Nanobody mutations at the surface of VP2494

The target was the bacterial UPF0231 protein VP2494: MEFEFIRNTLMGEYYVKCSMGHEIVGRWLQEEIGKDPTMIAQVEALIDKAFSLPSQEHTLTGTEISLMIQGDEVLVQENALSHDYDVEMESEFDFYDAESTASCGIEDFVALIEQWKDFLNI

The starting binder was a nanobody of 124 residues: QVQLVESGGGLVQAGDSLRLACAASGIISFILAMGWFRQAPGKEREYIARIETIVDKTYYADSVKGRYTISRDNAKNTAYLQMNSLKPEDTANYYCAARIIYTVGGPRHQDVYWGQGTQVTVSS

The predicted pose of the binder on its target:
């Protein structure tokens, strides 16, 4: 997973861009966590719990996108992948693409969070 | 490899309850969703219920709403289907399916896996 932080000097805003197949990780970081020190602290606490108890699921539920850590893997996924019960059986399982779900190794995820904090000067 | 194994099927009488289990095993990073389907002889396979694991969101087909409950045990990679108030019309082969992320040889893969099915027969 590769990532880039972009400053928009015209609007005074920051954007997170992740590589192909991890776009939702960038969306999650920007939309659910942002610059909020309390949310960043919750992410860091979740990482610490995952290192302490690797066999358990550790979830941080967002408003639209949630984070789960299990073992040395990290999952980022939209809270609602399908809203329509009338879709064909195969189509209900076809909604799980990189626009709605992505996973990465915990080392890449820790690096993302650390570099986000450095970018924000916190 | 990933395998799904259903259990808990059998012969019961109308009005009875039955609990099916679906255990996933193998190299699994995440289970994104688990679902139950059924197929009666001479009929098309019918979607019944699904649980999406990130927030444990559940969905049910209208034919089973209020009678069936899907749940999971994250520690065991297992989904359950509690079937109450069973009717002869519920007689079918019940299949589990799961969408799973796994890692083999570096890249992460996402695929759908199916169990072999477990028979539920409801006599009047």
């Amino acid at each position: 997973m590769e990532f880039e932080f972009i400053r928009n000097t015209l609007m005074g805003e920051y954007y997170v861009k992740c590589s192909m197949g991890h776009e939702i990780v960038g969306r999650w970081l920007q939309e659910e966590i942002g610059k909020d020190p309390t949310m960043i602290a919750q992410v860091e606490a979740l990482i610490d719990k995952a290192f302490s108890l690797p066999s358990q699921e550790h979830t941080l539920t967002g408003t639209e996108i949630s984070l789960m850590i299990q073992g040395d893997e990290v999952l980022v996924q939209e809270n609602a992948l399908s809203h329509d019960y009338d879709v064909e059986m195969e189509s209900e399982f076809d909604f799980y693409d990189a626009e709605s779900t992505a996973s990465c190794g915990i080392e890449d995820f820790v690096a993302l969070i650390e570099q986000w904090k450095d970018f924000l000067n916190i | 490899q990933v395998q799904l194994v259903e259990s808990g099927g059998g012969l019961v009488q109308a009005g009875d309850s039955l609990r099916l289990a679906c255990a996933a095993s193998g190299i699994i990073s995440f289970i994104l969703a688990m679902g139950w389907f059924r197929q009666a002889p001479g009929k098309e396979r019918e979607y019944i219920a699904r649980i999406e694991t990130i927030v444990d969101k559940t969905y049910y087909a209208d034919s089973v709403k209020g009678r069936y409950t899907i749940s999971r045990d994250n520690a065991k990679n297992t989904a359950y289907l509690q079937m109450n108030s069973l009717k002869p019309e519920d007689t079918a082969n019940y299949y589990c399916a799961a969408r799973i992320i796994y890692t083999v040889g570096g890249p992460r893969h996402q695929d759908v896996y199916w169990g072999q099915g477990t028979q539920v027969t409801v006599s009047s």

The site combined a patch of target strands, including S66, M68, E73, L75 and Q77, with a helical stretch at E92 to D94 and the nearby loop residue Y96. All three binder CDRs reached it, along with some framework residues. Residues are numbered sequentially along each chain, not by an antibody scheme. All structures and effects on binding here were computed estimates, not measurements.

1. The first variant was F30->L/L32->K, in CDR1. Binder F30 had rested against target M68, E73, V74 and L75, and L32 against target L75 and Y96. The interface after these mutations was predicted to be far less stable, and no reliable binding mode emerged. Shrinking one hydrophobic side chain and charging the other probably disrupted a nonpolar contact, though their effects could not be separated.

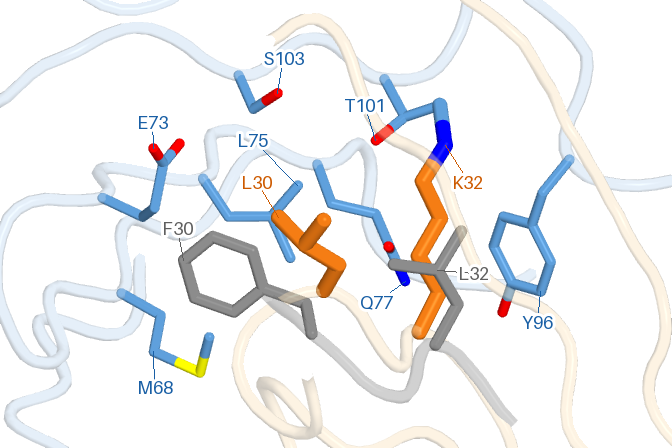
F30->L/L32->K near target M68, L75 and Y96, with old side chains in gray, new ones in orange and target residues in blue. These views use one predicted model apiece and draw its polar contacts as dashes; the text goes by what most predictions agree on, which may be fewer bonds.

2. In S29->N/I54->V, the CDR1 serine had touched target E73 and made a backbone hydrogen bond to Q70, while the CDR2 isoleucine had met target S66, M68 and Q77. This variant likely ranked alongside the running best, still the starting design. N29 lost the hydrogen bond, and V54 traded target Q77 for T59. New contacts, including a backbone hydrogen bond from binder T53 to target Q77, may have compensated.

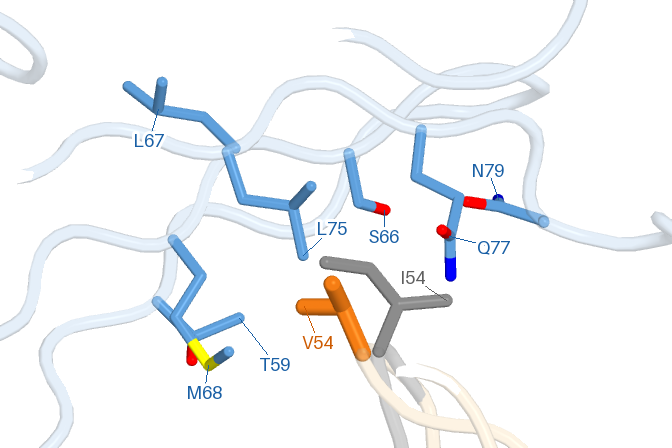
I54->V among target T59, S66, M68 and Q77.

3. I54->L/Q110->E changed the same isoleucine and a CDR3 glutamine that had hydrogen-bonded to the backbone of target Y96. The modelled complex was less stable. L54 kept the same partners, but E110 only grazed Y96, and binder S29 lost its bond to target Q70. Glutamate cannot donate a hydrogen bond as glutamine does, and its charge may have suited this acidic region poorly.

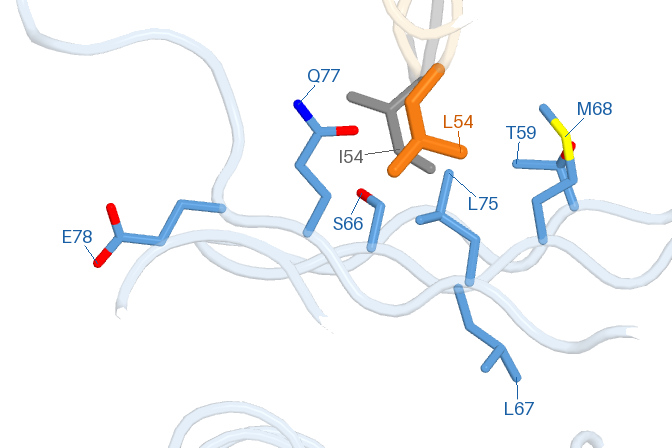
I54->L beside target S66, M68 and Q77.

4. The binder was next altered by V55->L/R99->K. V55 in CDR2 had touched target N79, and R99 in CDR3 had lain against target F93 and Y96, hydrogen-bonding to the F93 backbone. The predicted grip was loosened. K99 preserved those interactions and L55 added target T61. Binder S29 again lost its bond to target Q70, but binder E52 gained one to target Y96, so the contacts gave no clear explanation.

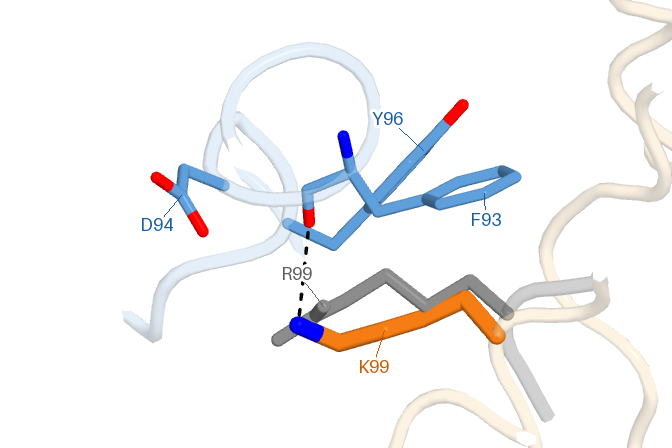
R99->K next to target F93, D94 and Y96.

5. S29->D/L32->D replaced the serine near target Q70 and E73 and the leucine against target L75 and Y96. The computed interface was far less stable, with no dependable placement of the binder. Two carboxylates near an acidic target may have been repelled. As in variant 1, a charge at position 32 also plausibly spoiled a hydrophobic contact.

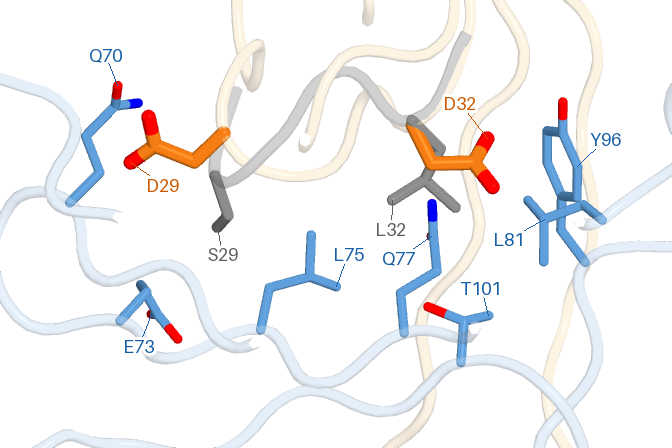
S29->D/L32->D, overlaid on the earlier design's pose, near target Q70, E73, L75 and Y96.

6. E52->D/V55->L changed two CDR2 residues that had touched target L81 and N79, respectively. The variant was predicted to rank below the running best. D52 hydrogen-bonded to target Y96 instead, and L55 again reached target T61. Meanwhile, binder S29 lost its bond to target Q70 and binder F30 left target V74. A small shift at CDR1 may have outweighed the gains.

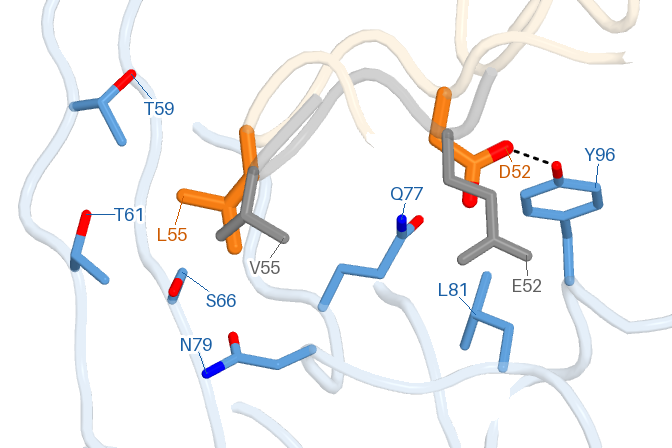
E52->D/V55->L near target T61, N79, L81 and Y96.

7. S29->L/T53->V replaced the serine bonded to target Q70 and a CDR2 threonine that had only brushed target M68. The predicted complex was more stable, and this variant became the running best. L29 touched target E73, V53 remained peripheral, and binder I54 extended its contacts to target L67 and L75. Better nonpolar packing on the strands may have outweighed losing the Q70 bond and the salt bridge from binder R50 to target E92.

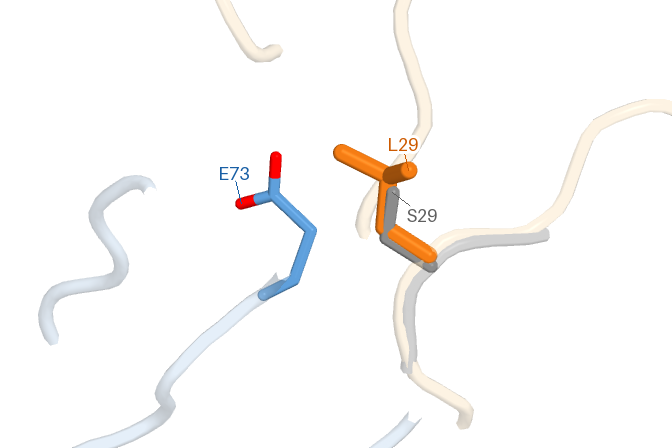
S29->L beside target E73.

8. On that background came V55->L/T103->R/V112->N. V55 had touched target N79; in CDR3, T103 had lacked a steady partner and V112 had met target F93. The modelled grip was tightened, and all three mutations were carried forward. L55 stayed at N79, R103 grazed target E73, and N112 kept F93 while hydrogen-bonding to target D94. The backbone of target Y96 now bonded to binder R99 instead of Q110. Since V55->L had appeared in two poorer variants, the new bond to D94 and the added positive charge were likelier explanations, though neither was tested alone.

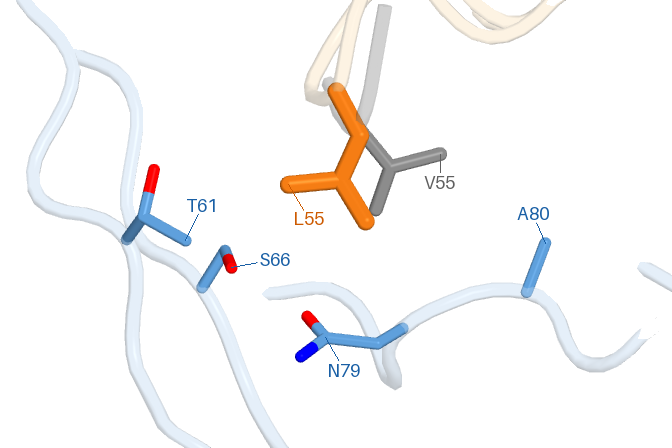
V55->L near target T61, S66 and N79.

9. In A33->V/V104->A/Q110->L, CDR1 residue A33 had sat against target F93 and Y96. In CDR3, V104 had made no lasting contact, and Q110 had skimmed target Y96, D97 and T101. The interface was predicted to be about as stable as before, so the running best stood. V33 kept both aromatic partners, A104 stayed free, and L110 met target D97. There was apparently room for valine at position 33.

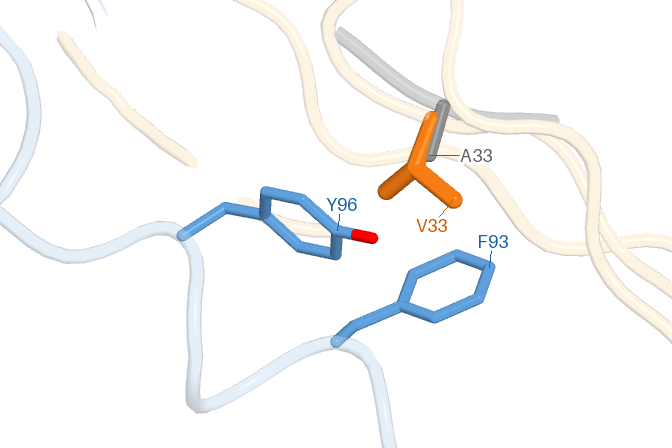
A33->V against target F93 and Y96.

10. K57->I/R99->K changed a CDR2 lysine without a steady partner and the arginine lying against target F93 and Y96. The variant likely ranked alongside the running best. I57 only brushed target S82, while K99 kept both aromatic contacts but lost the bond to the Y96 backbone. This suggested that the bond was dispensable.

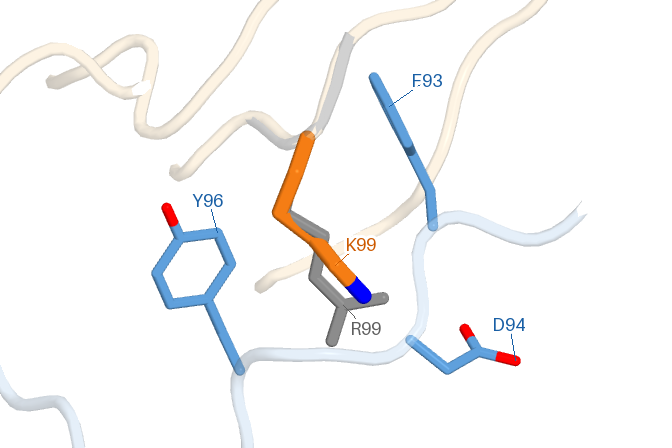
R99->K beside target F93 and Y96.

11. In F30->L/A33->L/Y59->T, F30 had spanned target M68, E73, V74, L75 and S103, and A33 had met target F93 and Y96. Y59 in CDR2 had made no lasting contact. The computed complex was less stable. L30 retained only E73, L33 retained only F93, and T59 stayed free. Binder R50 and R99 also came away from target F93. Leucine was probably too small to replace the ring at position 30, and perhaps too bulky at 33.

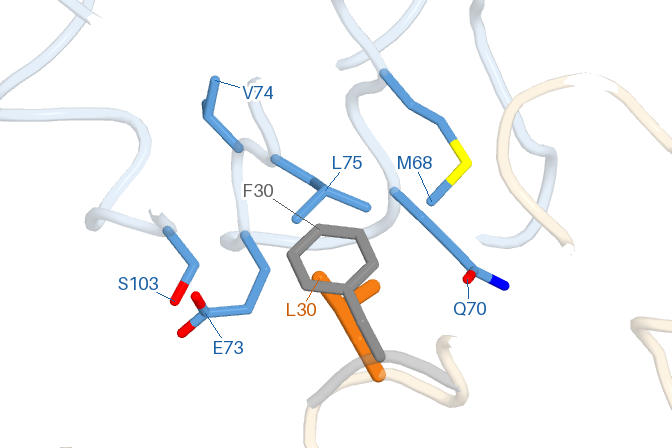
F30->L near target M68, E73, V74, L75 and S103.

12. The binder was then altered by A33->V/R99->K, at two positions that had both touched target F93 and Y96. Its predicted grip was essentially unchanged. Both new residues kept those partners, although binder L32 left Y96. The bond to the Y96 backbone passed from position 99 to binder Q110, which may have offset its loss.

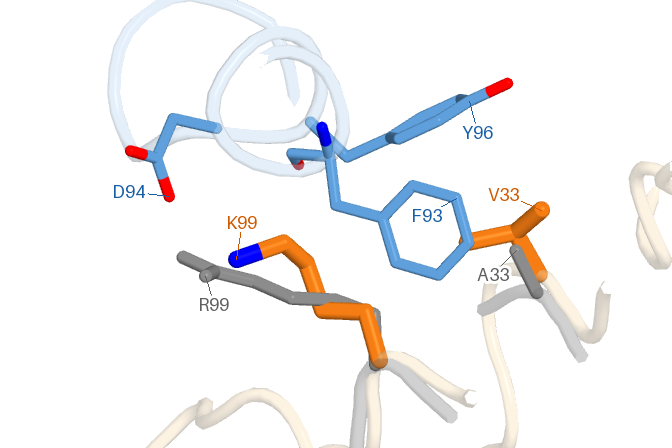
A33->V/R99->K around target F93 and Y96.

13. D56->N/K57->I/R99->K combined two CDR2 positions lacking steady partners with the arginine at target F93 and Y96. The modelled interface was about as stable as before. N56 and I57 stayed uninvolved, and K99 met both rings while bonding to the F93 backbone. Lysine's long, positively charged side chain again seemed an adequate substitute on this background.

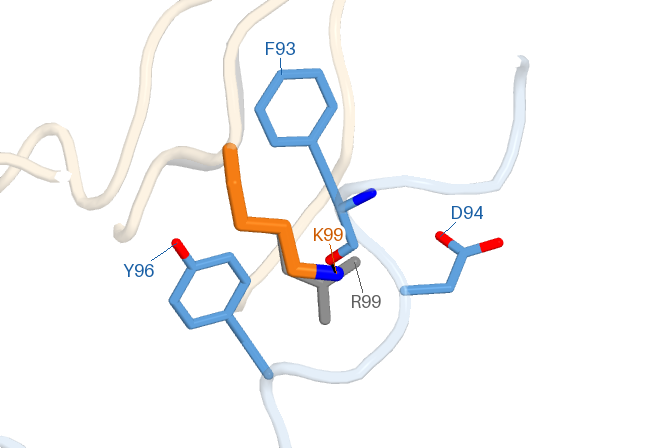
R99->K near target F93, D94 and Y96.

14. In G35->W/V53->R/I54->W, G35 in CDR1 had just reached target F93, and V53 had skimmed target E57 and M68. I54 had nestled among target S66, L67, M68, L75 and Q77. The variant was predicted to rank far below the running best, and no trustworthy pose was found. Three much larger side chains probably crowded the interface or disturbed the nanobody itself.

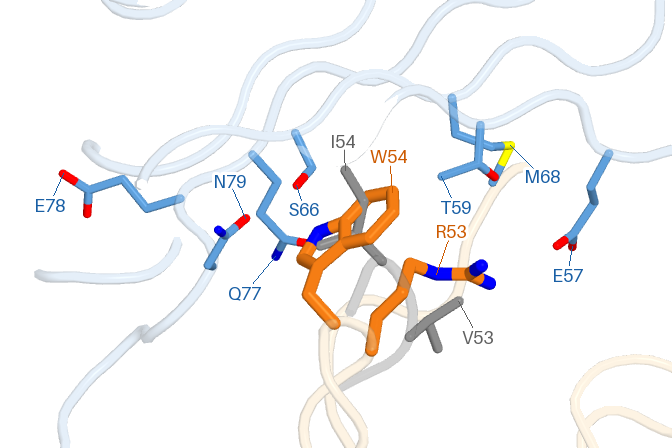
V53->R/I54->W near target E57, S66, M68 and Q77.

15. L29->Y/E52->V replaced the leucine against target E73 and a glutamate that, in the running best, had hydrogen-bonded to target Y96. The predicted complex was less stable. Y29 reached no further partners, and V52 merely grazed target Q77. Losing the Y96 bond may have contributed, although variant 6 had made such a bond and still fared poorly.

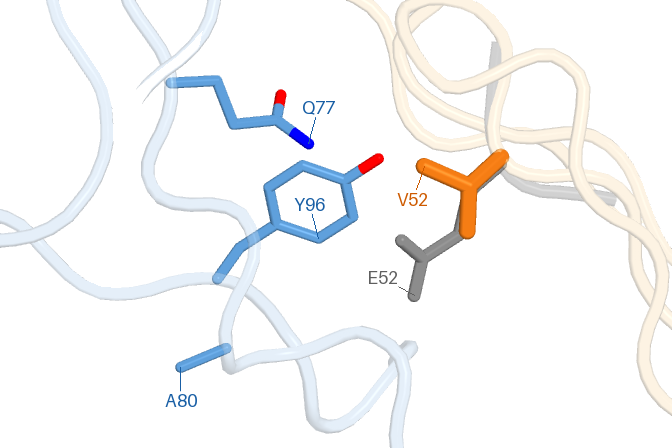
E52->V near target Q77, A80 and Y96.

The overall best was variant 8, carrying S29->L/T53->V/V55->L/T103->R/V112->N. It was predicted to bind better than the start, with moderate confidence in its interface: QVQLVESGGGLVQAGDSLRLACAASGIILFILAMGWFRQAPGKEREYIARIEVILDKTYYADSVKGRYTISRDNAKNTAYLQMNSLKPEDTANYYCAARIIYRVGGPRHQDNYWGQGTQVTVSS

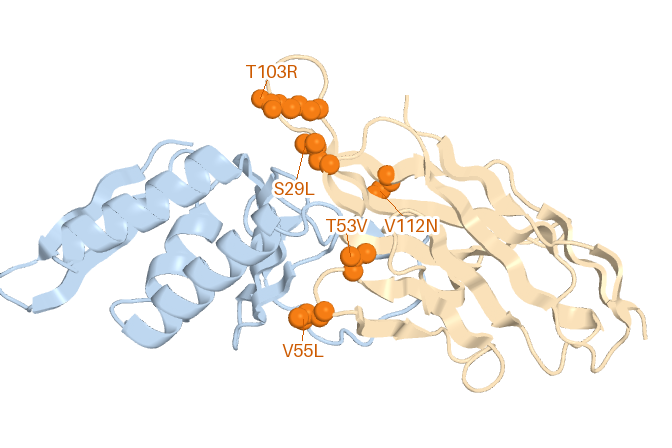
The final complex, with the target in pale blue, the binder in pale orange and side chains that differ from the start as orange spheres.

The predictions favored hydrophobic coverage of two target patches. On the strands around target M68 and L75, they favored an aromatic residue at binder position 30, leucine at 32 and a compact aliphatic residue at 54, with leucine at 29 alongside. Against target F93 and Y96, they favored alanine or valine at binder position 33 and a long basic residue at 99.

Polar partners surrounded these patches in the final model. Binder R50, R72 and R108 formed salt bridges with target E92, E57 and E73, respectively, although these arginines were never varied. Binder E52 and N112 hydrogen-bonded to target Y96 and D94. Binder positions 56, 57 and 104 appeared tolerant. Because mutations always came in groups, the warnings remained inferences: the predictions disfavored a charge at 32, a smaller residue at 30, added acids near the target's own, and bulky side chains introduced together at 35, 53 and 54.